# Nanobody design against a DUF1937 family protein

The target is a DUF1937 family protein from Paracoccaceae.

Target sequence: PERVAKHAAGLVYVSAPYLEKVQIRGAWRFERSVGCSTEASRERLRLAACGVTTVCPAVDMAEMAHARAALHREDEAPDPLDAAYWRAWSNPLLSAARLIAVPAIPGWDSCALVWRDLRFALTYNLPVHVYGGLE

Starting nanobody, numbered sequentially along the chain: EVQLVESGGGLVQAGGSLRLFCAASGFTLSNYFMAWLRQAPGKRREWVALINSGGRTEYADSVKDRFTISRDNAKNTVSLQMNSLKPEDTAIYFCARIGTSRGTLWGQGTQVTVSS

A model of the two together, with the target as the first chain:
């Protein structure tokens, strides 16, 4: 987190795993979504403690999925596992980012949305900081 | 000092093959996402291939099934095997390490020219 703080010059986008971690055999699981959101939020807290303001689509996606489940609105789009929808939904946040922070949460380097965020960063020369794993 | 040095570029006829190499010094390459990108004259830079620390790969649609990214941990290198080359593959090819505190580390690039 301290390394990210030294180079933060605007909005920091936290790229954290979600889709792959919140399902069992293709079925979305509420308890896994809560765990995933908590894990991402802990990393956001560590960054906040260093004075870094973040957005984190994985947390936002989890909150919307939880509301959908709590209100029994499962027939409404989006499906929590719809990768194309979440890519489109998060595009404005990704476009506004000045730096992408990737906490080394287990599964981060196998997550389709994290790979998307990295491809975007490489295409547009956006700084990427992976932290907490191999320091 | 950390750096990436690309090699293996050159002139090749359409339909031919070429293998690019990227040597890392000052860090252990296998701990990072590594990428190949390319930039043709007058065009924006585009990503070509990605490989994660575990060896999983992804390719741009334009090169899928023709190019293969691979890593040699013993030599601390990543390579790009390019088969069935087309004139539109002509570009400067760059190796990149996905970023730390200083962002993405780039090599100097190696020229690939595909003639008809």

All structures and outcomes described here are computed predictions, untested by experiment.

## The CDR1 and CDR3 loops

Round 1 made the nanobody changes Phe33→Tyr + Gly99→Ser. In CDR1, Phe33 lay against the target's Trp108, Asp109, Trp115 and Leu118, while Gly99 in CDR3 only grazed target Val130. The predicted effect was strongly negative, and no reliable binding pose emerged. A hydroxyl may be hard to accommodate in the largely nonpolar site around position 33, but either change could have been responsible.

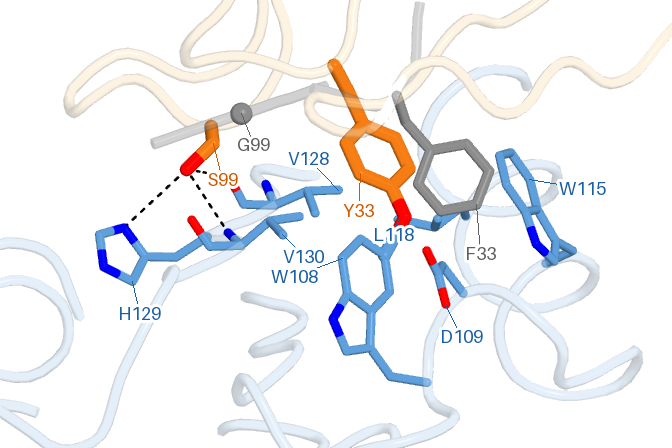
Phe33→Tyr + Gly99→Ser near target Trp108, Trp115, Leu118 and Val130, with old side chains gray, new ones orange and target residues blue. Here and below, any dashes link polar atoms that lie close in one sampled model; the text follows the consensus of the predictions, so the two can differ.

Round 2 returned to the starting design with Gly99→Phe, placing a ring where there had been only slight contact with target Val130. The change was predicted to be neutral. Phe99 reached target Leu118, Leu122 and Val128, but nanobody Ser101 lost its backbone hydrogen bond to target His129, and other contacts shifted. Gains and losses probably cancelled, and glycine was retained.

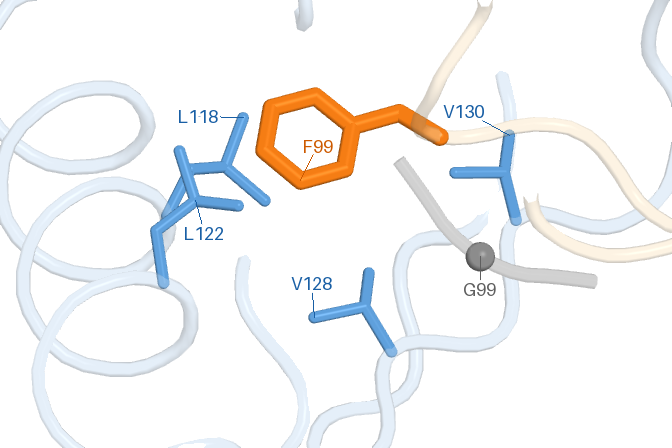
Gly99→Phe with target Leu118, Leu122, Val128 and Val130.

Round 3 combined Ser53→Gly + Ser101→Glu. Ser53 in CDR2 hydrogen-bonded to target Asp109; Ser101 in CDR3 touched target Arg3 and made the backbone bond to His129. Predicted affinity was higher, and this became the running best. Gly53 had no persistent contact. Glu101 kept the His129 bond and added a salt bridge to Arg3, packing against Tyr131 and a main-chain hydrogen bond with Val130. These gains plausibly outweighed the lost Asp109 bond and the nearby negative charge of target Glu135, although neither change was tested alone.

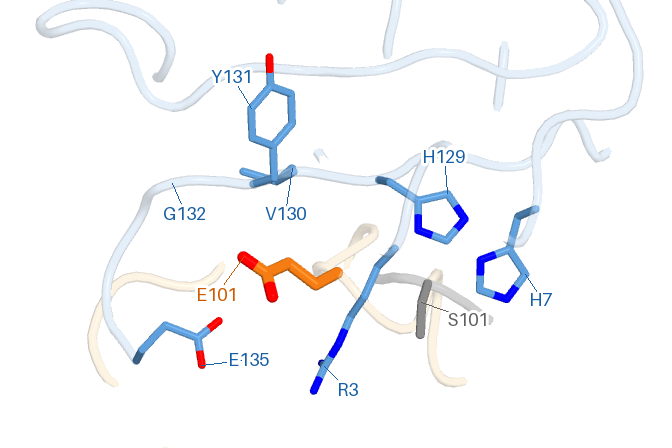
Ser101→Glu with target Arg3, His129, Val130, Tyr131 and Glu135.

Round 4 introduced Asn31→Phe in CDR1, where the asparagine brushed target Leu134. The modelled interface deteriorated, and the change was dropped. Phe31 found no steady partner, and framework Arg45 lost its hydrogen bond to target Asn125. A hydrophobic ring presumably offers little at an edge where it cannot be buried.

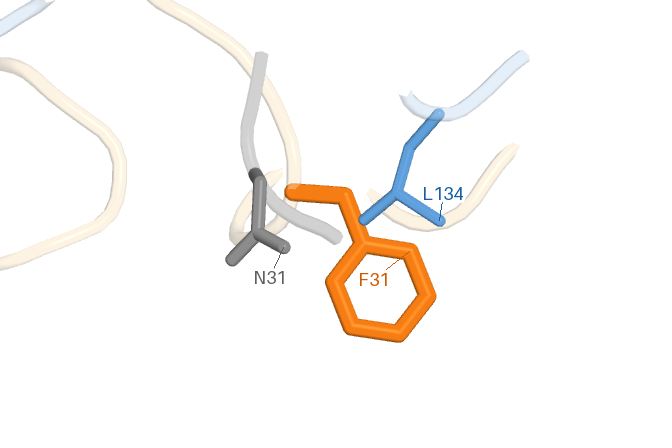
Asn31→Phe beside target Leu134.

## The Trp115 helix and its surroundings

Round 5 paired Arg56→Leu + Thr104→Val. Arg56 in CDR2 rested on target Trp115 and hydrogen-bonded to the backbone of Ser110, while Thr104 in CDR3 scarcely reached target Val128. The pair was predicted to be beneficial and became the running best. Leu56 packed against Ser110 and Trp115, and Val104 against Leu122 and Val128, although nanobody Thr100 lost a backbone bond to target His129. Valine resembles threonine in shape but has a methyl in place of the hydroxyl, which suits nonpolar neighbors. Better hydrophobic packing is a likely explanation, with the credit undivided between the changes.

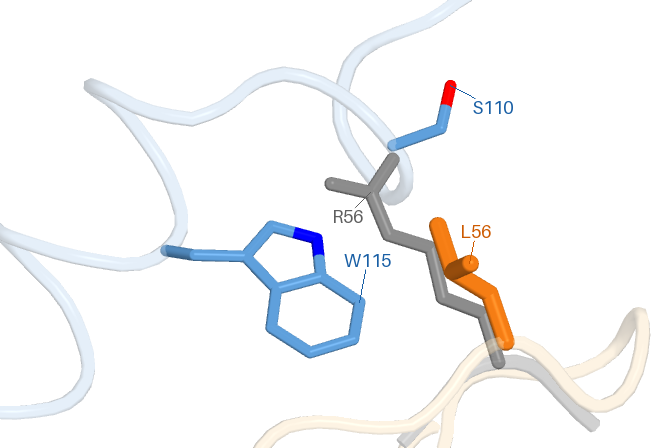
Arg56→Leu with target Ser110 and Trp115.

Round 6 tested Leu50→Phe + Val104→Ile. Leu50 in CDR2 sat against Trp115 and Arg119 of the target helix, and Val104 against Leu122 and Val128. Predicted affinity was much lower, with no dependable pose, so both were discarded. Each change added bulk at an already packed position, suggesting crowding at one or both.

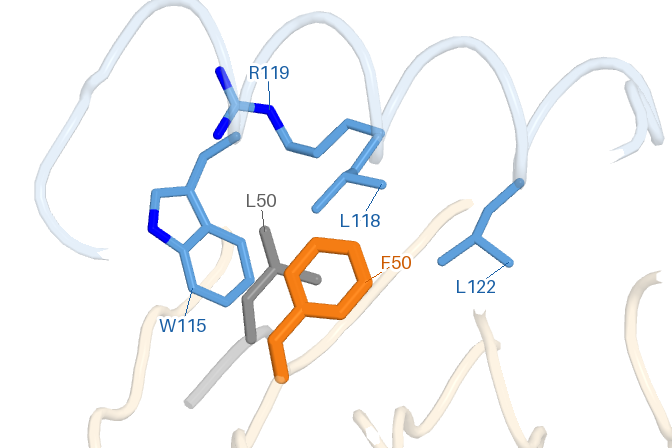
Leu50→Phe with target Trp115, Leu118, Arg119 and Leu122.

Round 7 made Phe33→Lys + Glu58→Val. Phe33 occupied its site beside target Trp115 and Leu118; Glu58 in CDR2 touched Trp115 and formed a salt bridge with target Arg119. The pair was predicted to be severely deleterious and yielded no convincing complex. Lysine brought a charge to a mostly hydrophobic site, and valine could not pair with arginine. Either could have been costly, and neither was kept.

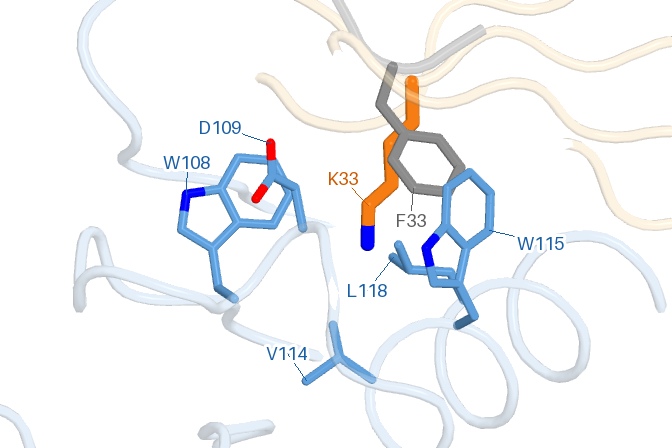
Phe33→Lys with target Trp108, Asp109, Trp115 and Leu118.

In round 8, Tyr32→Arg replaced a CDR1 residue that packed against target Leu134 and hydrogen-bonded to the backbone of Glu135. Predicted affinity was essentially unchanged, and tyrosine stayed. Arg32 preserved the Leu134 contact but lost the hydrogen bond and made no salt bridge with Glu135. Its long aliphatic stem may have substituted adequately for the ring.

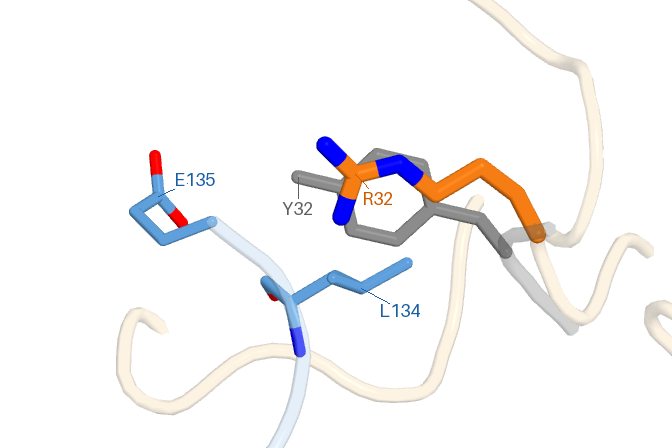
Tyr32→Arg with target Leu134 and Glu135.

Round 9 examined Leu50→Phe alone, at the contact with target Trp115 and Arg119. The modelled interface deteriorated sharply, again without a credible pose, and leucine remained. This change was therefore sufficient to account for round 6, leaving the effect of Ile104 unknown. A rigid ring probably does not fit the space that leucine fills against the helix.

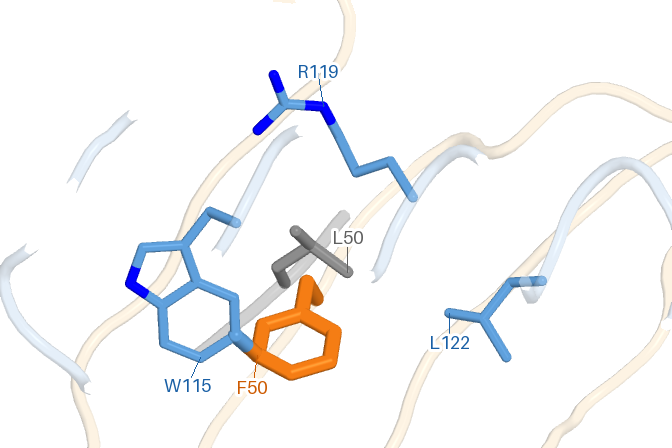
Leu50→Phe with target Trp115, Arg119 and Leu122.

Round 10 combined Glu101→Met + Val104→Tyr. Glu101 packed against target Arg3 and Tyr131 and made backbone bonds with His129 and Val130; Val104 contacted Leu122 and Val128. The predicted effect was heavily negative, and the running best stood. Met101 touched target Arg3, Val4 and His129 but lost both backbone bonds. Tyr104 kept valine's partners and bonded to the backbone of target Leu126, while nanobody Leu37, Arg44 and Leu50 each lost a contact. Weaker attachment to the target's strand, or displacement by the larger ring, could explain the result.

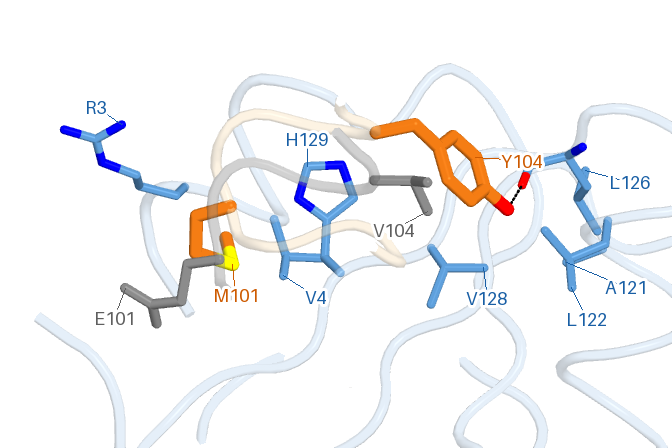
Glu101→Met + Val104→Tyr with target Arg3, Val4, Leu122, Leu126, Val128 and His129.

Round 11 tried Phe33→Met, replacing the ring that touched target Trp108, Asp109, Trp115 and Leu118. The modelled interface improved, giving a new running best. Met33 retained Asp109, Trp115 and Leu118 but no longer reached Trp108, so added contacts do not explain the gain. A flexible, nonpolar side chain may simply fit more comfortably, without the hydroxyl or charge of the earlier replacements.

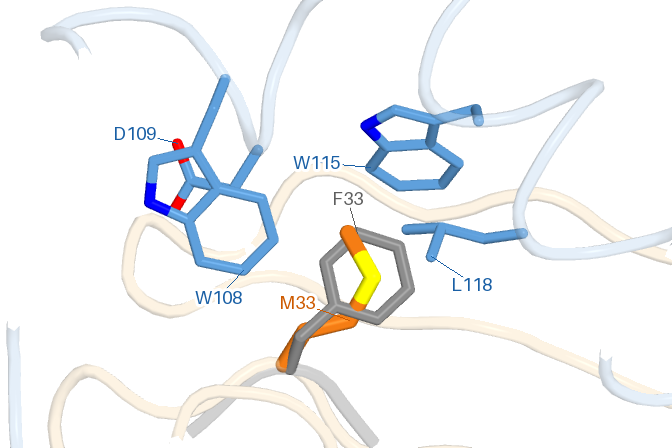
Phe33→Met with target Trp108, Asp109, Trp115 and Leu118.

## The C-terminal tail and the adjoining helix

Round 12 made Thr100→Ser in CDR3. Thr100 shared a main-chain hydrogen bond with target Val130 and leaned on Glu135. Predicted affinity rose, and the change joined the running best. Ser100 kept the Val130 bond and hydrogen-bonded to the backbones of Leu134 and Glu135. Nanobody Gly99 and Glu101 also gained main-chain bonds with Leu134, although Glu101 gave up its Tyr131 contact and a bond to the Arg3 backbone. Removing a methyl group apparently let the target's tail settle closer to the loop.

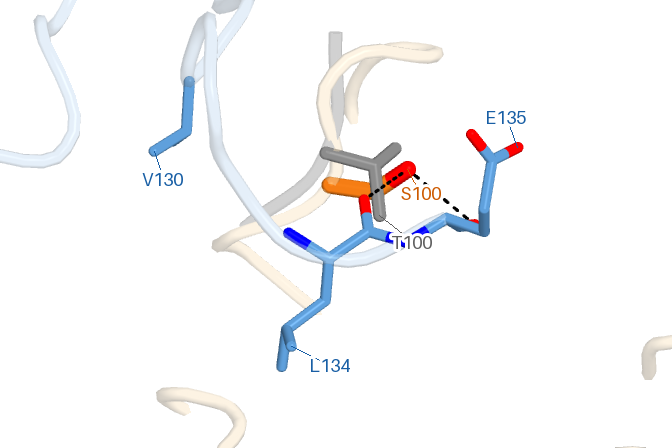
Thr100→Ser with target Val130, Leu134 and Glu135.

Round 13 tested Gly99→Leu + Glu101→Tyr. Both original residues made main-chain bonds with target Leu134, and Glu101 also contacted Arg3, His129 and Val130. The predicted effect was strongly negative, no trustworthy pose was found, and the pair was dropped. Larger side chains may have disrupted the close backbone pairing. Phenylalanine had been tolerated at position 99, but that was before these bonds to the tail formed.

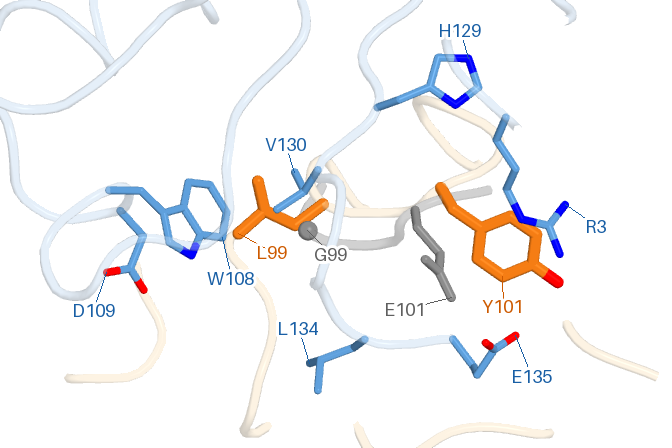
Gly99→Leu + Glu101→Tyr, laid onto the earlier design's pose, with target Arg3, His129, Val130 and Leu134.

Round 14 introduced Leu56→Val + Ile98→Asp. Leu56 lay against target Ser110 and Trp115, and Ile98 in CDR3 against Leu118 and Leu122. Predicted affinity fell steeply, and neither change was retained. The nanobody adopted a different pose, with Val56 on Leu122 and Asp98 in a salt bridge with Arg119. A carboxylate is poorly suited to lying between leucines and may have driven the rearrangement, though the shorter Val56 could have contributed.

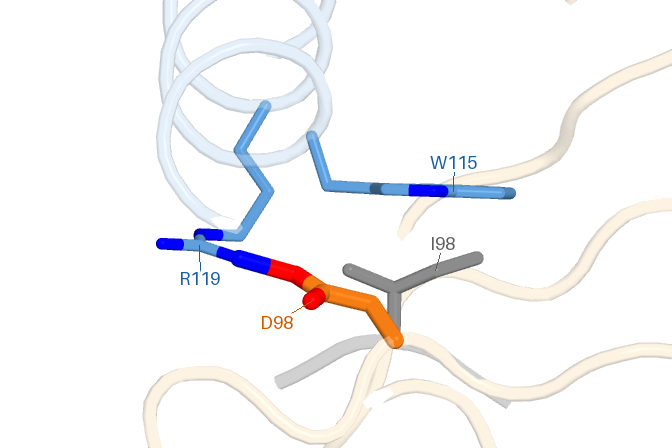
Ile98→Asp with target Trp115 and Arg119, the earlier binder laid onto the variant's pose.

Round 15 combined Leu50→Val + Gly99→Leu. Leu50 contacted target Trp115 and Arg119, and Gly99 bonded to the Leu134 backbone. These changes were predicted to be highly deleterious, left the pose unresolved and were set aside. Valine may have been too short to reach the helix, or leucine may have crowded the tail. Leu99 also appeared in round 13, but was never tested alone.

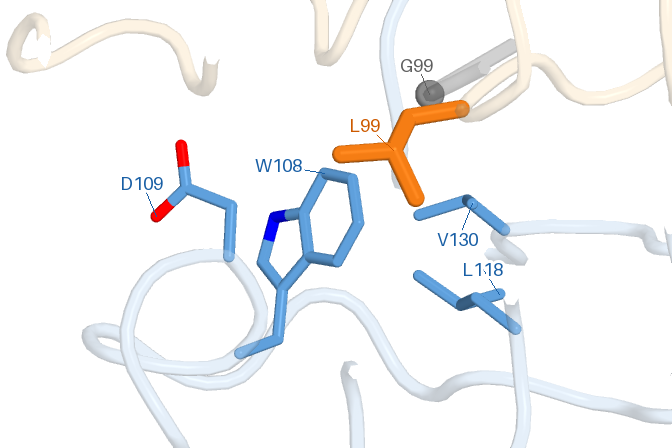
Gly99→Leu, laid onto the earlier design's pose, with target Trp108, Asp109, Leu118 and Val130.

Round 16 made Asn31→Leu + Arg97→Phe. Asn31 lightly touched target Asp109 and Leu134, and Arg97 in CDR3 skimmed Glu135. Predicted affinity was lower, so the running best stood. Leu31 only grazed Asp109, while Phe97 and nanobody Phe27 gained packing against Leu134. However, Ser100 lost its bond to target Glu135, Leu56 its contact with Ser110, and Val104 its contact with Leu122. The new packing seems to have come at the expense of the established fit.

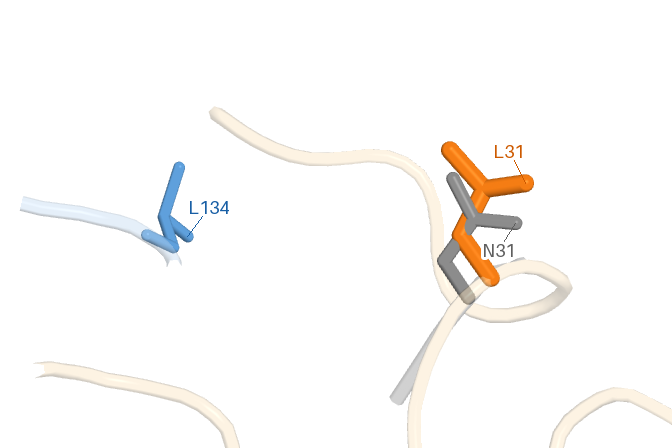
Asn31→Leu beside target Leu134.

## The assembled interface

The best design overall came from round 12 and carried Phe33→Met + Ser53→Gly + Arg56→Leu + Thr100→Ser + Ser101→Glu + Thr104→Val. Its interface was modelled with confidence, and its predicted affinity was much higher than that of the starting nanobody.

Final sequence: EVQLVESGGGLVQAGGSLRLFCAASGFTLSNYMMAWLRQAPGKRREWVALINGGGLTEYADSVKDRFTISRDNAKNTVSLQMNSLKPEDTAIYFCARIGSERGVLWGQGTQVTVSS

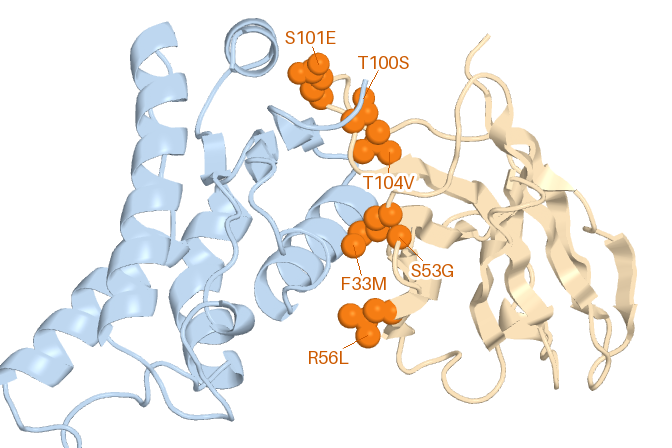
The final complex, with the target pale blue, the nanobody pale orange and side chains that differ from the start as orange spheres.

The predictions favored medium-sized nonpolar side chains against the target's Trp115, Leu118, Leu122 and Val128: nanobody Met33, Leu50, Leu56, Ile98 and Val104, supported by framework Leu37 and Trp106. Charged partners accompanied this patch, with Glu58 pairing with target Arg119 and Glu101 lying against Arg3, although the latter salt bridge did not persist. Along the target's strand and tail, the predictions favored small residues, Gly99 and Ser100, which together with Glu101 hydrogen-bonded to His129, Val130, Leu134 and Glu135, largely through the backbone.

The clearest changes to avoid were phenylalanine at nanobody position 50 and, less severely, at position 31. Paired changes also cautioned against charge at positions 33 and 98, leucine at 99, tyrosine at 104 and loss of either glutamate. Overall, the models preferred a close hydrophobic fit on the helix and intact backbone pairing along the strand and tail to added bulk.